# Designing a nanobody against nitrite reductase

The target is nitrite reductase (NO-forming) from Chitinibacteraceae, possibly a single domain of it.

Target sequence: MKTLTLFMLIALGTATATPAADIQAGKAVYDQICVTCHMAKGEGLPGAFPPLAQSDYFKKATDKQLVHIVSQGITGEVVVNGTTFNSVMPPQTLTDQETADVLNYVSVQFNAGKPRLTAARVQALRAGK

Starting nanobody, numbered sequentially along the chain: QVQLQESGGGSVQAGGSLTLSCAASGYPEGKRFIGWFRQAPGKENEGVAAIDIDDGIATYADSVKGRFTISRDNAKDTVYLRMNSLKPEDTAIYYCASIYFNRRRMTVYFYWGQGTQVTVSS

Structure prediction before any mutation:
């Protein structure tokens, strides 16, 4: 009687995690960099700092515009939810990953949106693509 | 050098009134606001009201609209927060801050006072 020993090769497939936005990493960046002006709930300070929460400006802005604002800052008039702000947002020294993470956090947490950016997309946008 | 001193905090019954003062001096050149912020125990800092020093335009958080009034006295370099119809939820340390925008340097500076306690009992 020949016993056929079938070696079952169990393929240990490494499950590639779907690249999901790291909302907790985005919150960490927000709490270190953004919160002083835009406040913990993204409400801003009326008249001085525009809201990031429920923001028509954020929802209408392109990814290029958002990355530009974070990277280069903005001055002059900005209208958010019908209110004019004429303030300064300083440029922020953030990595491509940190920029993607914080903007995804603002989209998801404050605007009932979806993640908008990856680090690779931020890199391309900063390069003028 | 910017210096800020809050005063006028204290304890009141719900429905009562208080007026906070912020004496602010030593301003840099540029666009400037004076803001009131508050922090309740175990809660995050929140903006309450702000006034543009140049044009006197006042703005308010939704939670205090119609109850709080921010104003200034240019002769004394003092900003006031009149708080009416106070609620237990208004209990916090209230801070004034000078917010200075420098467009040439693309910077924002905050200068904070020490805070004044407001306690509203039910």

Every structure and every effect on binding described here is a computational prediction, not a measurement.

1. Does the T59V mutation tend to improve or spoil binding to the target? It is predicted to spoil it. Thr59, in the binder's CDR2, hydrogen-bonds to the backbone of target Pro46 and rests against both Pro46 and Gly47. Valine is similar in size but has no hydroxyl, and it keeps only the contact with Pro46. A wholly nonpolar side chain may be a poor partner for this stretch of loop backbone. The starting nanobody remains the parent sequence, the best design so far, from which the next candidate is made.

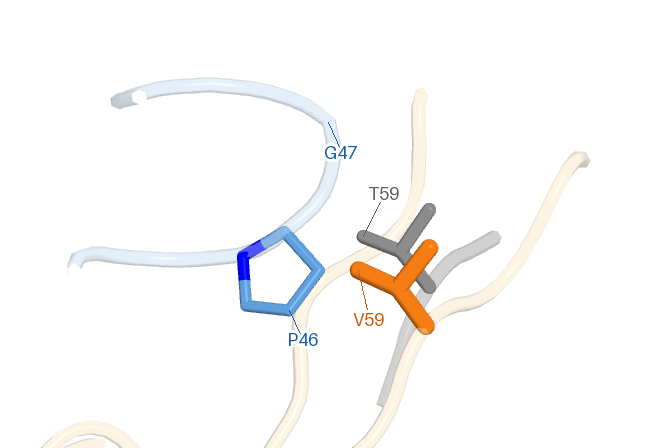
T59V beside target Pro46 and Gly47, with the old side chain in gray, the new one in orange and the target's residues in blue. Dashes in these pictures mark polar contacts in a single prediction; the description keeps to bonds found in a majority of the models.

2. Consider V108Q. Does it raise, lower, or preserve binding? It lowers predicted binding sharply. Val108, in the binder's CDR3, sits among target Phe49, Val88 and Pro90. Glutamine reaches only Pro90, and binder Phe101 also comes away from target Ala48. The likely trouble is that a long, polar side chain fits this hydrophobic patch poorly, since burying an amide without hydrogen-bond partners is costly. The mutation is dropped.

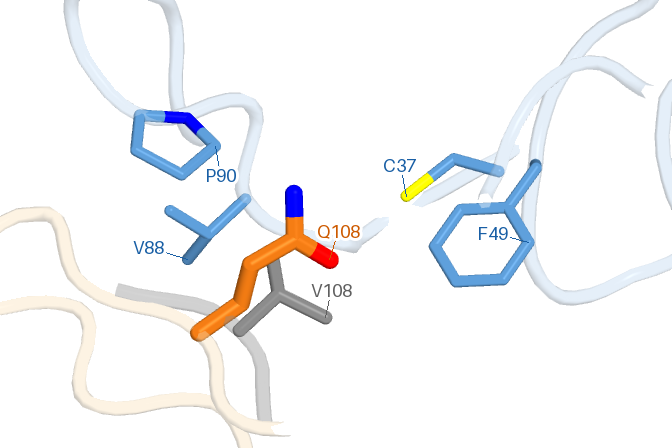
V108Q with target Cys37, Phe49, Val88 and Pro90.

3. Tighter or looser binding after T59I/V108I? Far looser, the prediction says. In the parent sequence, Thr59 meets target Pro46 and Gly47, while Val108 meets target Phe49, Val88 and Pro90. The candidate cannot be placed reliably on the target, so its contacts are unknown. Lost polarity at binder position 59 or crowding at 108 could each contribute, and neither mutation is kept.

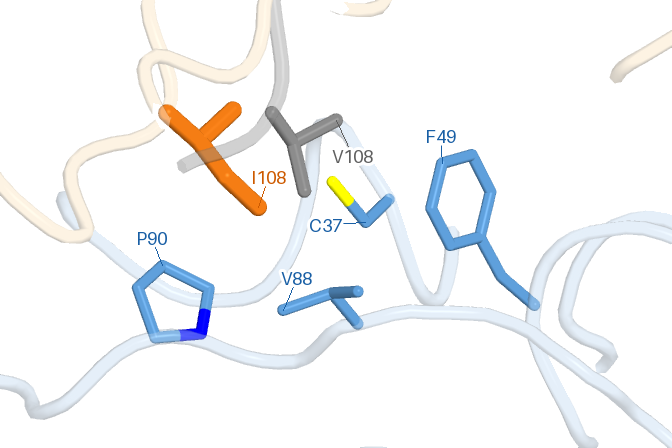
V108I among target Cys37, Phe49, Val88 and Pro90.

4. Is T59N likely to help or harm binding? It is expected to help. Asparagine gives up the threonine's hydrogen bond to the backbone of target Pro46 but still lies against Pro46 and Gly47. Elsewhere, binder Phe101 loses touch with target Ala48. The contacts do not explain the gain, though they show that the hydrogen bond is dispensable. Comparison with valine suggests that a polar side chain reaching target Gly47 suits this spot. T59N joins the parent sequence.

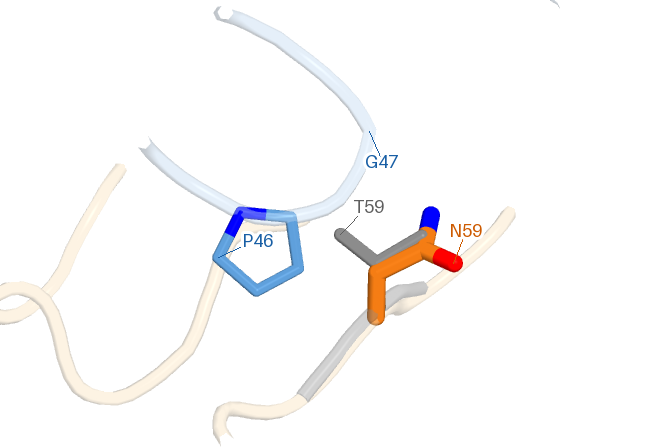
T59N next to target Pro46 and Gly47.

5. Take R103F. Does binding rise, fall, or hold? Modelled binding holds about level. Arg103, in the binder's CDR3, hydrogen-bonds to target Asn86 and leans on Val88. Phenylalanine cannot make that bond, but its ring spreads over target Thr75, Asn86, Ser87 and Val88. Broader packing seems to offset the lost polar interaction, and the parent sequence stays as it is.

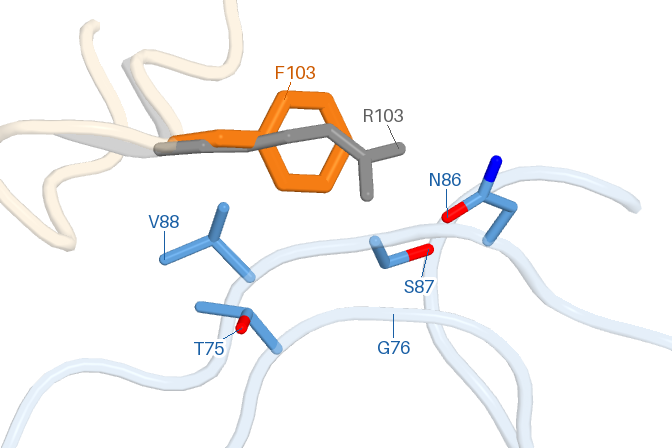
R103F with target Thr75, Gly76, Asn86, Ser87 and Val88.

6. A stronger or weaker hold after R103S/V108A? Weaker, by prediction. Both CDR3 side chains shrink. Binder Ser103 touches target Thr75 in place of Asn86 and Val88, and binder Ala108 keeps target Pro90 but no longer reaches Phe49 or Val88. As with glutamine, position 108 loses its contact with target Phe49, a plausible cause, although the two mutations cannot be separated here. Both are set aside.

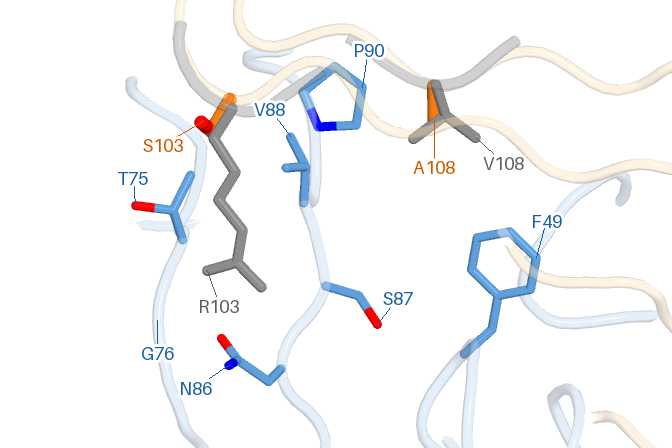
R103S/V108A near target Phe49, Thr75, Asn86, Val88 and Pro90.

7. Does F33I/R103V tend to improve or spoil binding? In the prediction it does neither. Phe33, in the binder's CDR1, covers target Gly47 and Ala48, whereas isoleucine reaches only Ala48. Binder Val103 trades the arginine's contacts with target Asn86 and Val88 for Thr75. Meanwhile binder Phe101 regains target Ala48, which may make up for the smaller side chains. The parent sequence is unchanged.

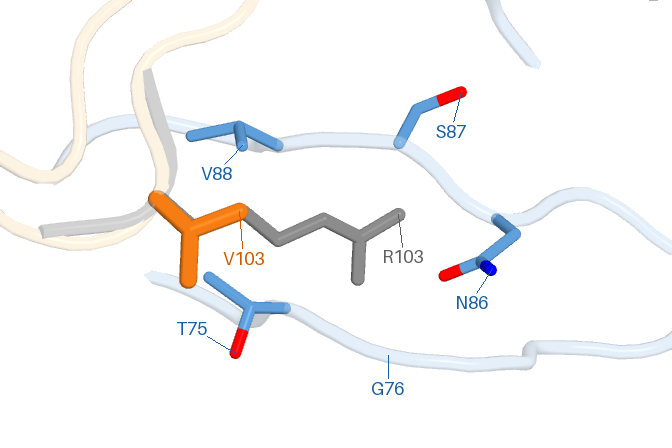
R103V alongside target Thr75, Gly76, Asn86, Ser87 and Val88.

8. Consider R103F/F110I. Does it raise, lower, or preserve binding? It raises computed binding. Binder Phe103 again replaces the arginine's hydrogen bond with packing across target Thr75, Asn86, Ser87 and Val88. Further along CDR3, Phe110 touches target Thr36, Cys37 and Phe49, while isoleucine touches Phe49 alone. Binder Val108 also slips off target Val88. Since R103F by itself is neutral in the same parent sequence, the gain appears to need F110I, alone or in partnership. A smaller hydrophobic side chain may settle more comfortably against target Phe49. Both mutations are carried forward.

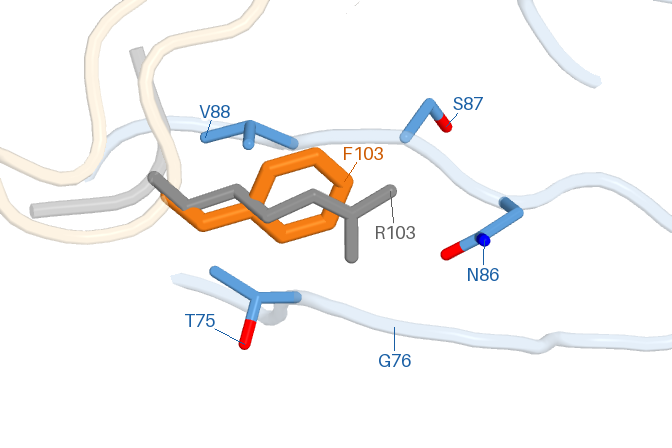
R103F facing target Thr75, Gly76, Asn86, Ser87 and Val88.

9. Tighter or looser after F33L/I110R? Much looser, as modelled. At binder position 33, leucine leaves target Gly47 and Ala48 for Phe49. At 110, arginine leaves target Phe49 for Thr36, and binder Lys31 no longer rests on target Asn86. Putting a charge where a hydrophobic side chain meets an aromatic ring is probably costly, but the changes in CDR1 may share the blame. The candidate is discarded.

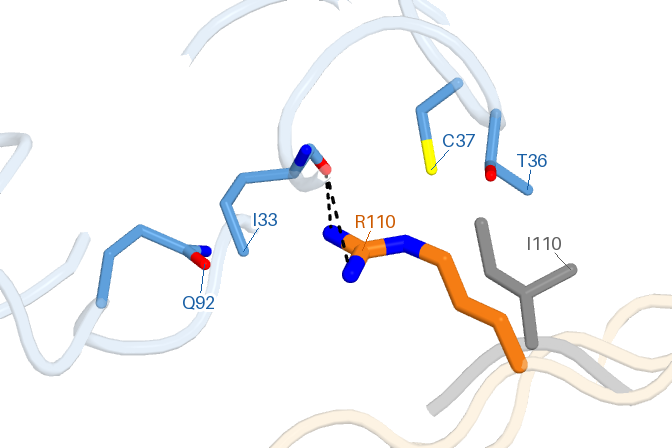
I110R with target Ile33, Thr36, Cys37 and Gln92, the old binder laid onto the new pose.

10. Would F33I/A50I help or hurt binding? It is predicted to hurt. Ala50, in the binder's CDR2, touches target Leu45, and isoleucine there extends to Gly47 and Ala48 as well. Binder Ile33 keeps target Ala48 but loses Gly47. Binder Lys31 switches from packing against target Asn86 to bonding with its backbone, and binder Phe101 and Val108 regain target Ala48 and Val88, respectively. The like charges of binder Glu46 and target Glu43 also move apart. Much of this looks favorable, so the contacts do not account for the decline. The extra bulk at position 50 is one suspect, and neither mutation is kept.

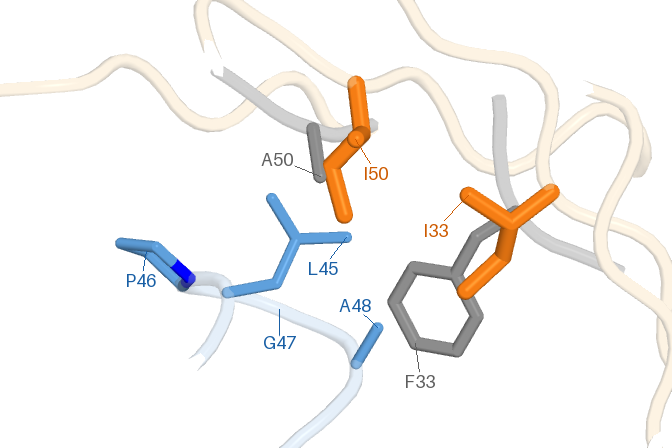
F33I/A50I beside target Leu45, Pro46, Gly47 and Ala48.

11. Take F33I/F103M. Does it strengthen, weaken, or preserve binding? It roughly preserves predicted binding. Binder Ile33 again holds target Ala48 without Gly47, and binder Met103 retains target Asn86, Ser87 and Val88 but not Thr75. In return, binder Lys31 bonds to the backbone of target Asn86, and binder Phe101 recovers target Ala48. Flexible, nonpolar methionine seems able to do much of the ring's work. The parent sequence stands.

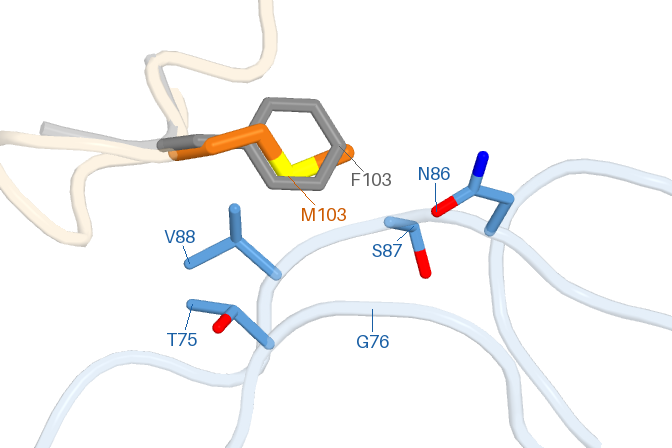
F103M with target Thr75, Gly76, Asn86, Ser87 and Val88.

12. Firmer or looser binding after K31G/F101E? Neither, really, according to the prediction. Glycine at CDR1 position 31 loses the lysine's contact with target Asn86. Glutamate at CDR3 position 101 gives up target Phe49 but stays against Ser87 and Val88, hydrogen-bonding to the former and to the backbone of the latter. Binder Arg32 now bonds to the backbone of target Asn86, and binder Val108 regains target Val88, while binder Phe33 and Phe103 lose target Gly47 and Asn86, respectively. New hydrogen bonds may balance the lost packing. The candidate is not adopted.

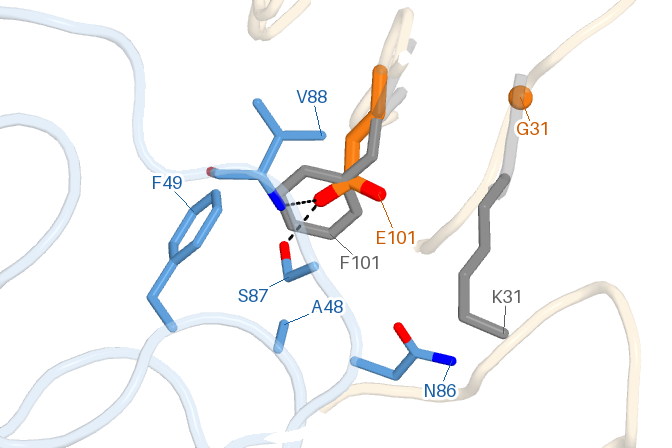
K31G/F101E near target Ala48, Phe49, Asn86, Ser87 and Val88.

13. Does F33Y/F101V tend to improve or spoil binding? It spoils modelled binding. Binder Tyr33 keeps target Ala48, loses Gly47 and hydrogen-bonds to the backbone of Asn86. Binder Val101 keeps target Ser87 and Val88 but falls short of Phe49. Elsewhere, binder Lys31 leaves target Asn86 and binder Val108 regains target Val88. Unlike glutamate, valine offers no side-chain hydrogen bonds in exchange for the lost aromatic contact, which may explain the result, though the tyrosine could also matter. Both mutations are dropped.

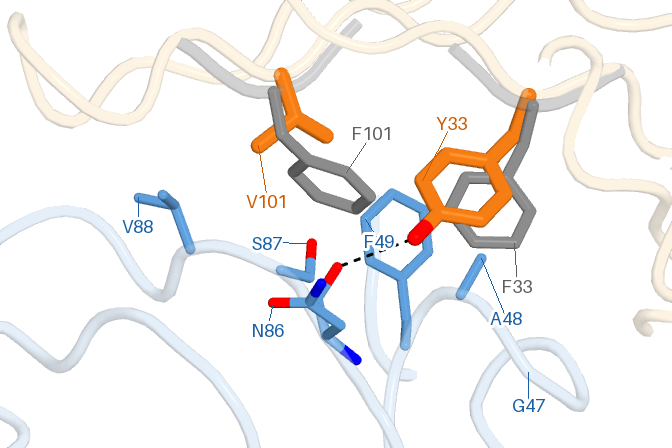
F33Y/F101V with target Gly47, Ala48, Phe49, Asn86, Ser87 and Val88.

14. Consider D54E. Does it raise, lower, or preserve binding? It is expected to preserve it. Neither aspartate nor glutamate at this position in the binder's CDR2 makes lasting contact with the target. Lengthening the side chain while keeping its charge presumably changes little at the interface, and the parent sequence retains Asp54.

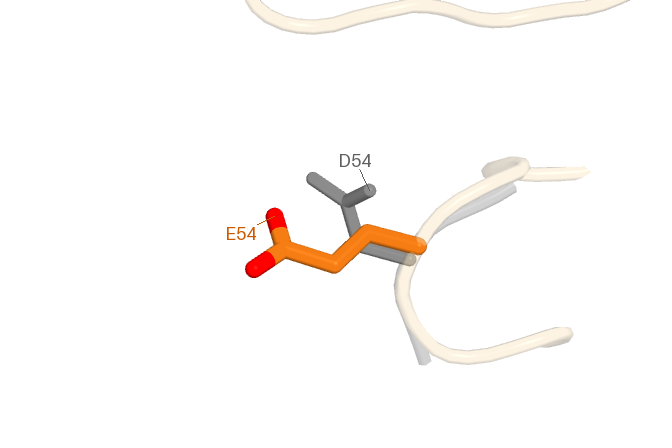
D54E, with no target residue close enough to be drawn.

15. Tighter or looser after G35T/N102Y? Predicted binding is far looser. Gly35, in the binder's CDR1, only grazes target Leu45, and threonine presses against it. At CDR3 position 102, asparagine and tyrosine alike just brush target Val88. Binder Val108 regains target Val88, and binder Glu46 moves away from target Glu43. None of this explains so large a loss. Added bulk at either site might disturb the nanobody's own shape, and the candidate is discarded.

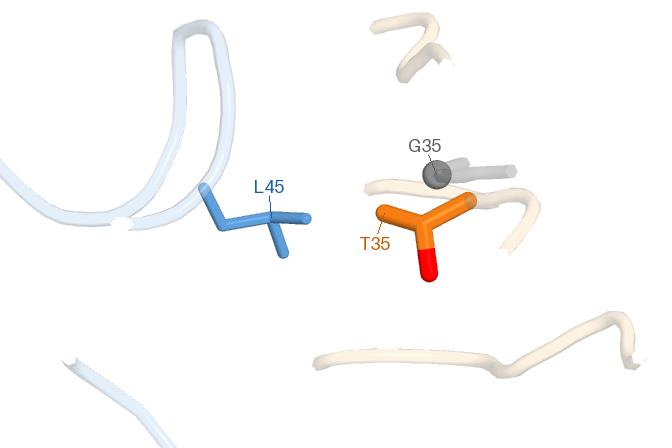
G35T next to target Leu45.

16. Is P28L/F33M likely to help or harm binding? It is predicted to help. Both mutations lie in the binder's CDR1. Position 28 has no stable contact with the target before or after, and Met33 covers target Gly47 and Ala48 as phenylalanine does. Binder Lys31 exchanges packing against target Asn86 for a hydrogen bond to its backbone, binder Phe101 regains target Ala48, and binder Met106 loses target Pro91. Methionine may mold itself to the target loop more easily than a ring, or removing proline may relax CDR1, but neither effect is isolated. Both mutations enter the parent sequence.

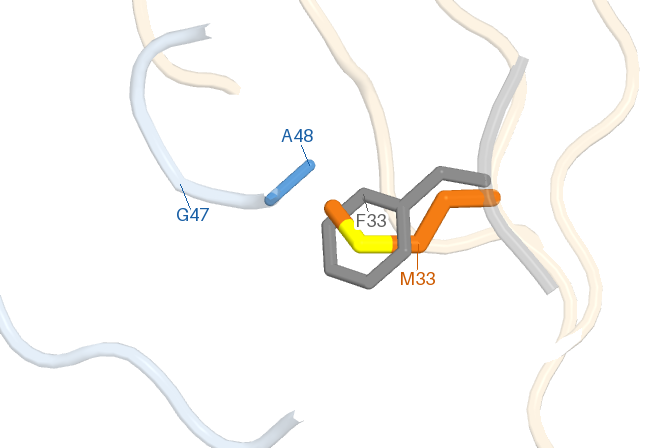
F33M beside target Gly47 and Ala48.

17. Take G35S/V108S. Does binding rise, fall, or hold? Computed binding falls steeply. In the parent sequence, Gly35 skims target Leu45, and Val108 sits against target Phe49 and Pro90. No dependable arrangement of the complex emerges for this candidate. Serine may be too small and polar for the patch at binder position 108, and position 35 may have little room for any side chain. Neither mutation is retained.

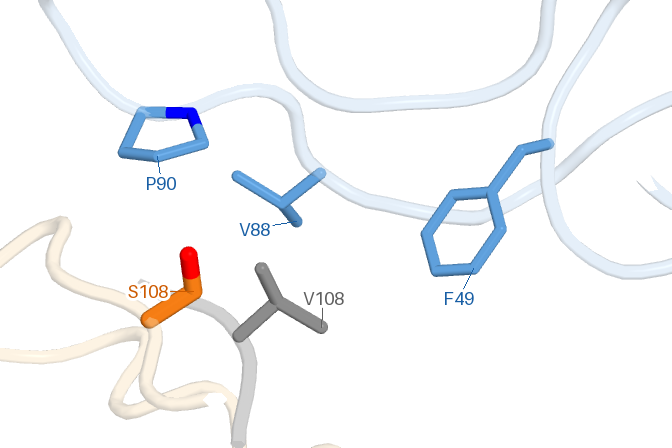
V108S with target Phe49, Val88 and Pro90.

18. Stronger or weaker binding after I99K/F103Y? Much weaker, by prediction. In the parent sequence's CDR3, Ile99 rests on target Phe49, and Phe103 spans target Thr75, Asn86, Ser87 and Val88. The candidate's placement is too uncertain to read contacts from. Because binder position 103 accepts several other side chains, a lysine charge beside target Phe49 is the likelier cause, although tyrosine is never tested alone. The parent sequence is kept.

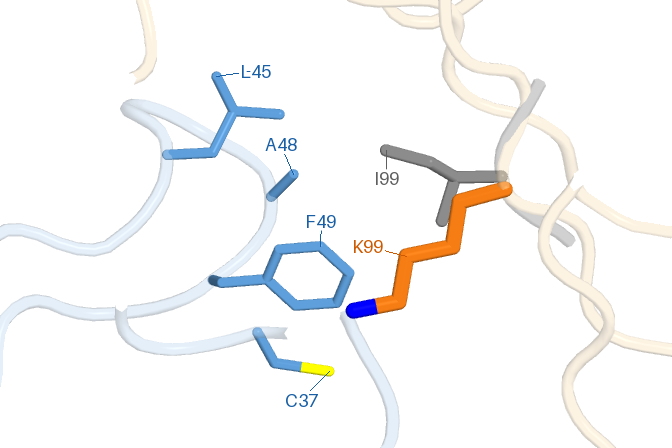
I99K with target Cys37, Leu45, Ala48 and Phe49, the candidate laid onto the earlier design's pose.

The best design overall is candidate 16, which carries P28L/F33M/T59N/R103F/F110I. It is predicted to bind far better than the starting nanobody, and its interface is modelled with confidence.

Final sequence: QVQLQESGGGSVQAGGSLTLSCAASGYLEGKRMIGWFRQAPGKENEGVAAIDIDDGIANYADSVKGRFTISRDNAKDTVYLRMNSLKPEDTAIYYCASIYFNFRRMTVYIYWGQGTQVTVSS

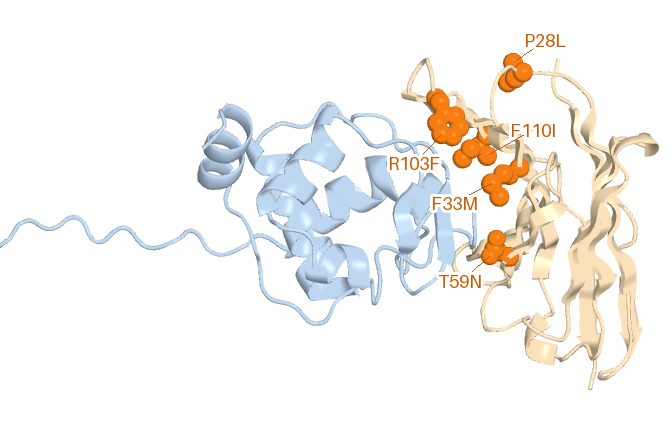
The whole final complex, with the target in pale blue, the binder in pale orange and the side chains that differ from the start as orange spheres.

What does this target want from a binder? Above all, the predictions favor a hydrophobic cluster around target Phe49, supplied by binder Ile99, Phe101, Val108 and Ile110. Val108, which also meets target Pro90, looks especially sensitive, since every candidate that replaces it fares worse. Binder position 103, facing target Thr75 and Asn86 to Val88, is more forgiving, with phenylalanine giving broad coverage.

Along the target loop from Leu45 to Ala48, the favored design places flexible methionine at binder position 33 (introduced together with Leu28), small alanine at 50 and polar asparagine at 59. Binder Lys31 bonds to the backbone of target Asn86. Binder Phe37, Glu44 and Met106 also touch the target, but their importance is untested.

The predictions argue most directly against glutamine at binder position 108 and valine at 59. With less certainty, because the mutations come in pairs, they also disfavor positive charges at 99 or 110, larger residues at 35 or 50, and removing the ring at 101 without giving that position hydrogen bonds in return.